An antibody Fv against a bacterial corrinoid adenosyltransferase

The starting design was an antibody Fv that lay across a mostly helical face of a bacterial corrinoid adenosyltransferase. Every binding effect described here is a prediction, drawn from modeled structures rather than measurement.

Target sequence: MGLFFTGKGDKGSSHIGKKKYPKDSPVVETLGDLDELNSFIGVVKTQVHRASLGKKLEQIQENLFIIQARIAWLMYPKFPSPQITQDKIKTMEKEIDSIEKRIKPERGFIVSGSDSVASWLDMLRAISRRAERRIVKLHKTKPLPQEILAYLNRLSSYLYALARLEVAQSKKKEKHPSYQ

Starting design: VH: QVQLQQSDAELVKPGASVKISCKASGYDFTSLAMHWVKQKPEQGLEWIGYINTYKGTAKYNEKFKGKATLTADKSSSTAYMQLNSLTSEDSAVYFCKMFIVDYWGQGTTLTVSS VL: DIVMTQSQKFMSTSLGNRVSVTCKASQNVRRFLAWFQQKPGQSPKTLIYSASIRHSGVPDRFTGSGSGTDFTLTINNVQSEDLAEYFCQQFRPDSNTFGGGTKLEIK

In silico complex, binder last:
Amino acid sequence: MGLFFTGKGDKGSSHIGKKKYPKDSPVVETLGDLDELNSFIGVVKTQVHRASLGKKLEQIQENLFIIQARIAWLMYPKFPSPQITQDKIKTMEKEIDSIEKRIKPERGFIVSGSDSVASWLDMLRAISRRAERRIVKLHKTKPLPQEILAYLNRLSSYLYALARLEVAQSKKKEKHPSYQ
Amino acid sequence: QVQLQQSDAELVKPGASVKISCKASGYDFTSLAMHWVKQKPEQGLEWIGYINTYKGTAKYNEKFKGKATLTADKSSSTAYMQLNSLTSEDSAVYFCKMFIVDYWGQGTTLTVSS
Amino acid sequence: DIVMTQSQKFMSTSLGNRVSVTCKASQNVRRFLAWFQQKPGQSPKTLIYSASIRHSGVPDRFTGSGSGTDFTLTINNVQSEDLAEYFCQQFRPDSNTFGGGTKLEIK
């Protein structure tokens, strides 16, 4: 269902651009894991209702599409592809820092999985770490732009920060209604 | 801590309707969809559908369209499932749950008997 | 409709053994697959999601493998508390179906 996987690989091969690759090649496996992460983000978007979180997840999806396109281009360069830029990484870092400043120190032992939305974000974090390991493995044999490695590394921290923010916002909403 | 508290077991006659409740606490009820699952002994689990607890819109497994109606009351943080035109095939344990994550209600046993 | 088939309804084993529970999808579900454990009288709980990722708190003797249509839950060093029914579930977008379940008995 991604840009670079059409289902034509049922015969033990996959297409990236015009060139076929074995289904177990490191490039195909890496693109597959990234596509899977992107699709899981799509599932989470259908289940969570906070608009600000949905927009952040969508932005991650767009950046993952850029990364997938760039990895495919590096293996089969035919047309220009966009690159994930350092600015995208710095944006995530700024947002992580902002979230950390918003979360009060008195709640410093917030445990992942203590809130339903946070549990979804923890799932995405685990899937992102699996994709990151695949990218690191590919990088050993086919060097990738450092921005791709940095983005995936920071993404896991970003998903963690979003999970902590959701826990904090959930408890804040419980305290604000007139019932208290 | 998240809790999903379901209404008590029901014994009803064929042809009747029943409304099962699921009261959520420990999180923002409107932040996440609520799912419903049917479990019959020896037949396993069936997904019924989910409700968007913010918008009030539902999605259903095609098998349960017309059988189940999902609603949500934001003010009481309670989701509801109404089952219509009950038959013995509707006798089961019904769960509300969060998708994939480990937050399930305790289950509501429905017995349809004459 | 994506049909999930667990061909073995019952399995019996001894403490310390290795068992494998299988699940087959009628269509490619990639890795949109989860495994649940349901002990008698309890609500199900998640063991594995995304085919192979253990949920928080699940012992490492539980492992999941597979993608596409063929999936396996492996329990190494079976313990007495593993007496339960095990279900797979596919959750591709806009689709949710469960396998029929596999009851594990320990002798």

Binder residues carry the prefix H: (heavy chain) or L: (light chain), target residues carry none, and numbering is sequential along each chain. CDR-H1 formed backbone hydrogen bonds with Gln47 and His49, while H:Leu32 and CDR-H3 gathered around Trp120. CDR-L1 met the acidic Asp33, Asp35 and Glu36 and the hydrophobic Phe40 and Val43, and CDR-L2 lay against Ile127 and Arg130. Each step was compared with the parent sequence, the best design up to that point.

The first step, H:Tyr27His with H:Phe99Arg, was strongly disfavored by the calculation. H:Tyr27 had only grazed the target, whereas H:Phe99 in CDR-H3 had rested against Val43, Gln47 and Trp120. The variant could not be placed reliably, perhaps because a charged arginine suited that largely nonpolar site poorly.

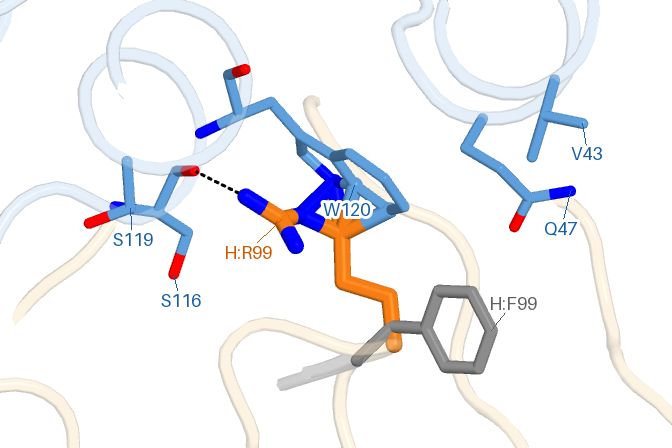
H:Phe99Arg near Val43, Gln47 and Trp120, with the old side chain gray, the new one orange and target residues blue. Only one of the repeated predictions is pictured each time, with dashes for its possible hydrogen bonds; a bond that most other predictions lack is treated as absent in the text.

With H:Phe99Leu and L:Arg30Tyr, predicted affinity was higher. Leucine kept the contacts with Gln47 and Trp120 but no longer reached Val43. In CDR-L1, tyrosine gave up the arginine's salt bridge to Asp35 and hydrogen bond to Ser39, and lay against Glu36 instead. H:Asp28 also gained a salt bridge to Arg50. Neither substitution could be credited alone, and both entered the parent sequence.

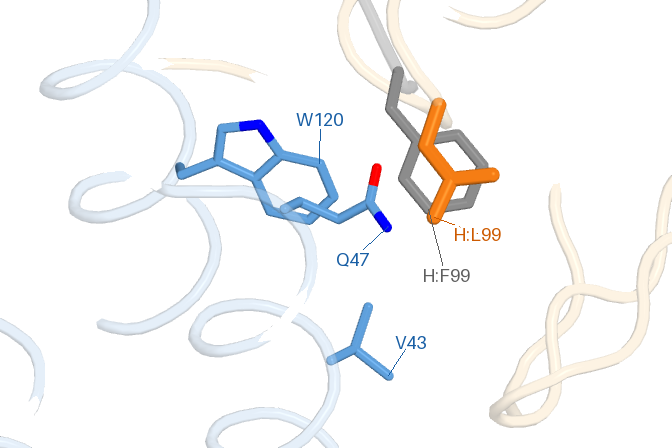
H:Phe99Leu beside Val43, Gln47 and Trp120.

Combining H:Leu32Val with H:Leu99Phe was expected to hurt. H:Leu32 in CDR-H1 had spanned Val48, Ser116 and Val117, but the shorter valine touched only Val117 and Trp120. Phenylalanine regained Val43, while the H:Asp28 bridge to Arg50 disappeared. Reduced reach at H:32 may have contributed.

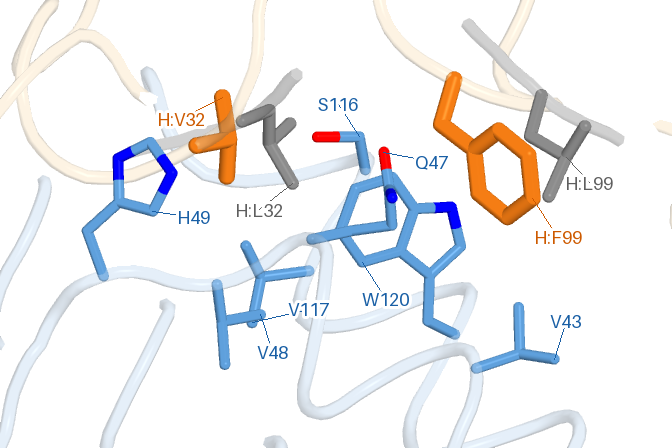
H:Leu32Val and H:Leu99Phe among Val43, Gln47, Val48, Ser116, Val117 and Trp120.

H:Ala33Asn together with H:Leu99Phe lowered predicted affinity. Asparagine kept the alanine's backbone bonds and added hydrogen bonds to Gln47, His49 and the Thr46 backbone. Phenylalanine again reached Val43, but the Arg50 bridge and the contact of H:Ile100 with Met123 were lost. Since polar groups must shed water to pair, the added bonds may have brought little net benefit.

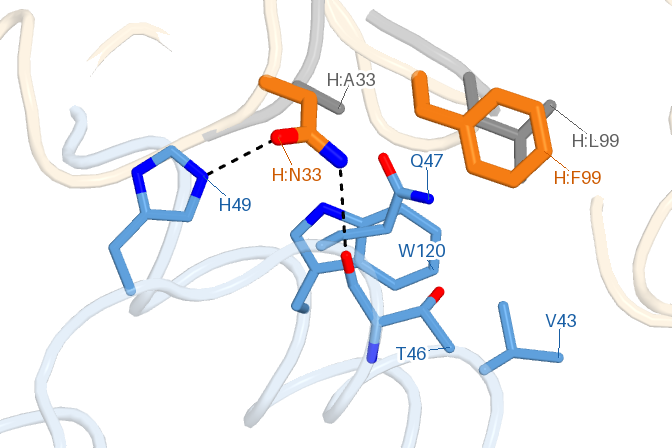
H:Ala33Asn and H:Leu99Phe with Val43, Thr46, Gln47, His49 and Trp120.

The calculation strongly disfavored the next pair, H:Ser31Pro and H:His35Ala. In the parent sequence, the H:Ser31 backbone had bonded to that of His49, and H:His35 had hydrogen-bonded to Gln47. No dependable model of the complex emerged. Proline restricts the backbone and lacks an amide hydrogen, and alanine cannot replace histidine's bond, so either could have unsettled this polar anchor.

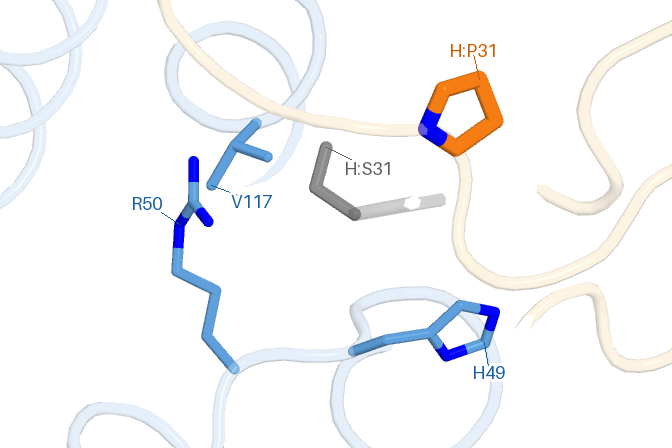
H:Ser31Pro laid onto the parent pose, near His49, Arg50 and Val117.

Predicted affinity was far lower for H:Ile100Tyr with L:Ser50Asp. H:Ile100 had nestled among Phe40, Trp120 and Met123, while L:Ser50 in CDR-L2 had touched Ile127 and hydrogen-bonded to Arg130. The variant's position on the target was uncertain. Aspartate might have paired with Arg130, but a charge beside Ile127, or a bulky tyrosine in the hydrophobic cluster, could have cost more.

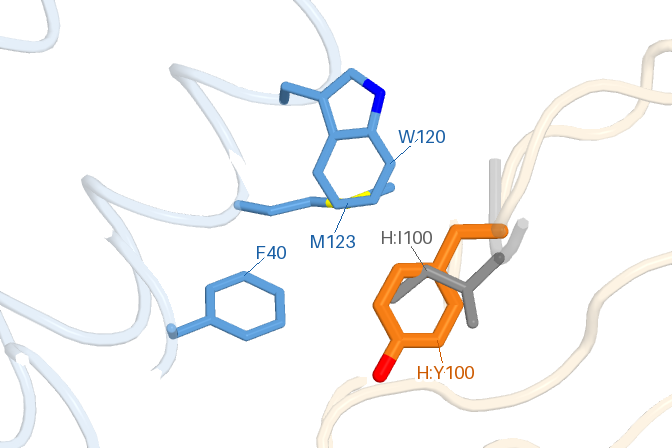
H:Ile100Tyr beside Phe40, Trp120 and Met123.

A step joining H:Ala33Ser to H:Leu99Phe was expected to hurt greatly. Serine retained the backbone bond to Gln47 and hydrogen-bonded to His49, and phenylalanine touched Val43 and Trp120. Neither side chain now packed against Gln47, as both predecessors had, and the Arg50 bridge was gone. The pair may have fitted poorly around Gln47, though this hardly explained so large a drop.

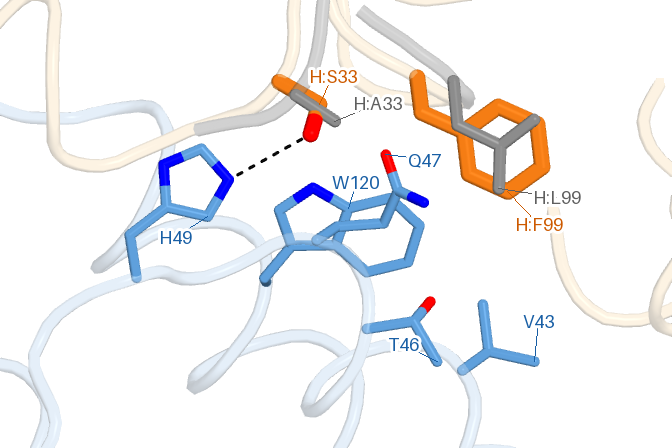
H:Ala33Ser and H:Leu99Phe with Val43, Thr46, Gln47, His49 and Trp120.

H:Leu99Ala with L:Arg31Asp gave a much lower predicted affinity. L:Arg31 had formed salt bridges with Asp33 and Glu36, despite lying near the like-charged Arg130 and Arg134. The variant found no convincing placement. Aspartate would probably have been repelled by the acidic pair, and alanine would have removed much of the surface that leucine offered Gln47 and Trp120.

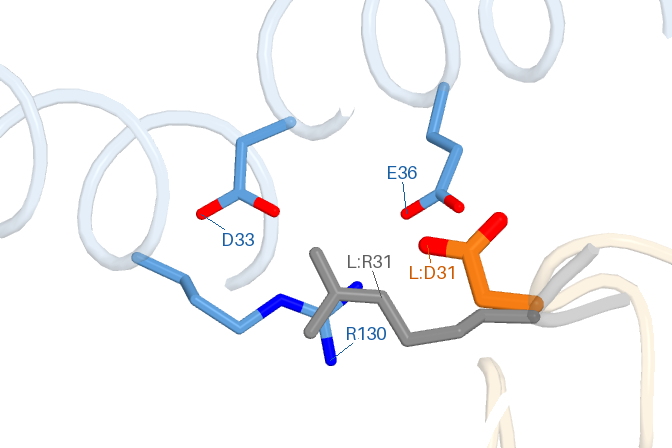
L:Arg31Asp laid onto the parent pose, near Asp33, Glu36 and Arg130.

The substitutions H:Leu32Ala and L:Ile53Phe were disfavored by the calculation. Alanine only brushed Gln47, His49 and Val117, giving up the leucine's packing. In CDR-L2, isoleucine had touched Ala126, Ile127 and Arg130, but the larger phenylalanine kept only Ala126. L:Arg31 also lost its bridge to Asp33. Both new side chains appeared to match the surface less closely.

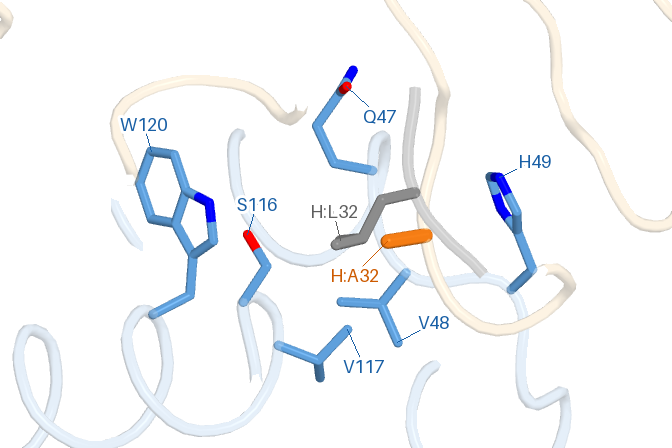
H:Leu32Ala among Gln47, Val48, His49, Ser116, Val117 and Trp120.

After H:Tyr27Leu and H:Ser31Ala, predicted affinity was essentially unchanged. Leucine lost the tyrosine's contact with Ser116, while alanine preserved the backbone bond to His49. This suggested that neither the ring at H:27 nor the hydroxyl at H:31 was essential. The parent sequence was kept.

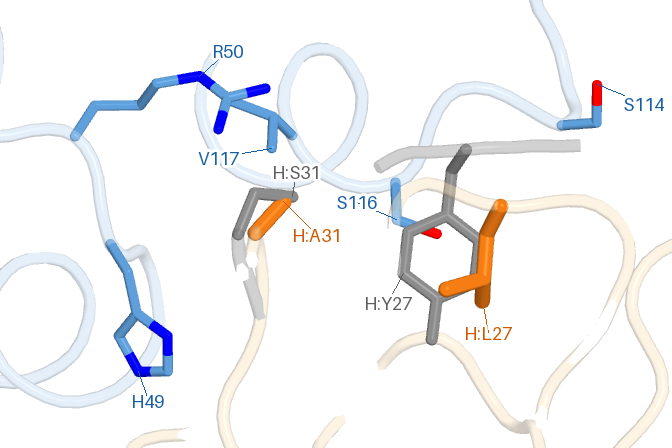
H:Ser31Ala and H:Tyr27Leu near His49, Arg50, Ser114, Ser116 and Val117.

Pairing H:Ala33Ser with L:Pro93Ser was expected to help. H:Ser33 kept both the backbone bond and the packing with Gln47, and hydrogen-bonded to His49 and the Thr46 backbone. In CDR-L3, L:Ser93 gave up the proline's contact with Val43 and made no lasting replacement. H:Ser33 had fared badly alongside H:Phe99, so its value may have depended on leucine next to Gln47, although L:Ser93 could also have supplied the gain. Both substitutions joined the parent sequence.

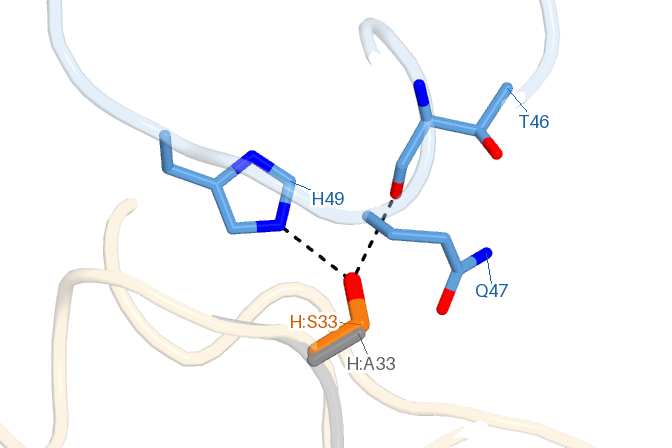
H:Ala33Ser beside Thr46, Gln47 and His49.

Predicted affinity fell with H:Leu32Val and L:Phe32Leu. Valine held Ser116 but lost Val48 and Val117. L:Phe32 had covered Glu36, Ser39, Phe40 and Val43, whereas leucine reached only Phe40. CDR-H3 gained contacts and the Arg50 bridge was lost. Both smaller side chains probably left useful surface uncovered.

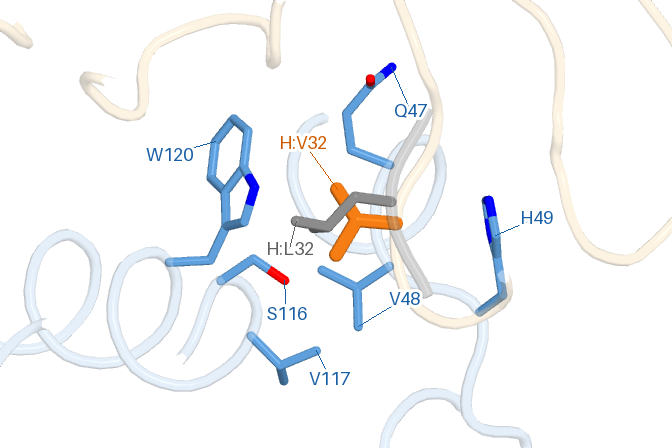
H:Leu32Val among Gln47, Val48, His49, Ser116, Val117 and Trp120.

H:Leu32Val and H:Leu99Phe, now applied to the updated parent sequence, were disfavored by the calculation. Valine exchanged the leucine's contacts for Trp120 alone, and phenylalanine added Val43. Meanwhile H:Ser33 lost its bond to Thr46 and its packing against Gln47, which was consistent with a poor fit between that serine and H:Phe99.

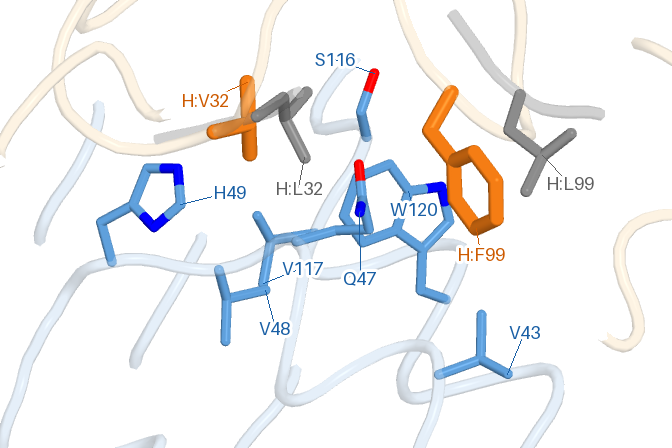
H:Leu32Val and H:Leu99Phe with Val43, Gln47, Val48, Ser116, Val117 and Trp120.

The combination of H:Ile100Leu and L:Phe32Leu was expected to hurt. H:Leu100 retained Trp120 and Met123 and added Phe40, but L:Leu32 again kept only Phe40. L:Tyr30 lost Glu36, and the Arg50 bridge broke. The missing aromatic ring was the likelier cause, though it was never tested alone.

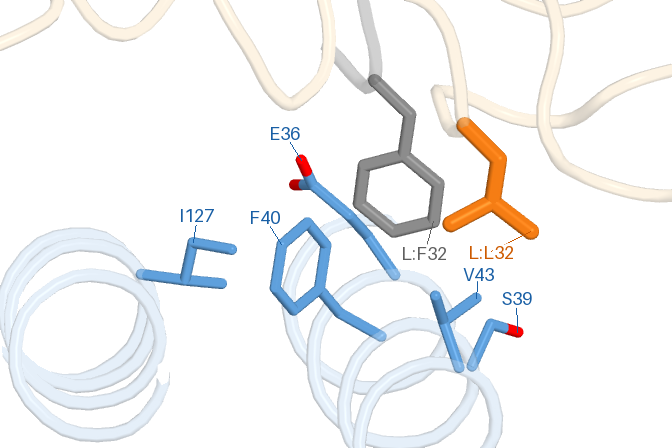
L:Phe32Leu near Glu36, Ser39, Phe40, Val43 and Ile127.

The best design overall carried H:Ala33Ser, H:Phe99Leu, L:Arg30Tyr and L:Pro93Ser. Its predicted affinity was far higher than that of the starting design, and its modeled interface was moderately confident.

Final design: VH: QVQLQQSDAELVKPGASVKISCKASGYDFTSLSMHWVKQKPEQGLEWIGYINTYKGTAKYNEKFKGKATLTADKSSSTAYMQLNSLTSEDSAVYFCKMLIVDYWGQGTTLTVSS VL: DIVMTQSQKFMSTSLGNRVSVTCKASQNVYRFLAWFQQKPGQSPKTLIYSASIRHSGVPDRFTGSGSGTDFTLTINNVQSEDLAEYFCQQFRSDSNTFGGGTKLEIK

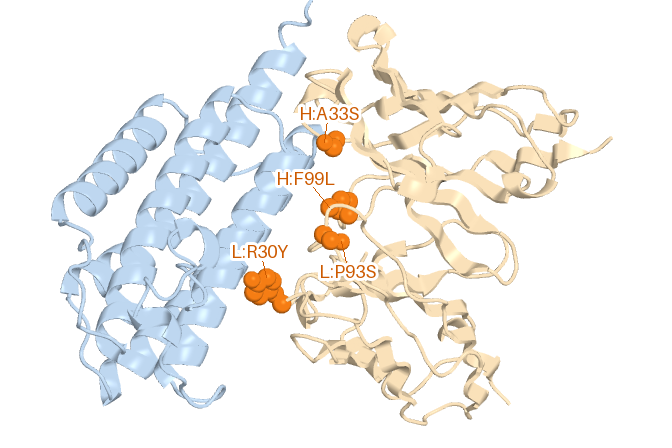
The final complex, with the target pale blue, the binder pale orange and side chains that differ from the start as orange spheres.

Because substitutions came in pairs, preferences at single positions remained inferences. Along the target's stretch from Thr46 to Arg50, the predictions favored a CDR-H1 backbone able to pair with Gln47 and His49, with serine or alanine at H:31, a small serine at H:33 when H:99 was leucine, histidine at H:35 and aspartate at H:28 facing Arg50. Around Val117, Trp120 and Met123 they favored medium-sized aliphatic side chains: leucine at H:32 and H:99, and isoleucine at H:100. On the surface from Asp33 to Val43 they favored a positive charge at L:31, tyrosine at L:30 and the broad ring of phenylalanine at L:32.

The predictions argued against shortening H:32 or L:32 and against restoring phenylalanine at H:99, despite its extra contact with Val43. Designs that reversed the charge at L:31, put arginine or alanine at H:99, combined H:Pro31 with H:Ala35, or combined H:Tyr100 with L:Asp50 were strongly disfavored.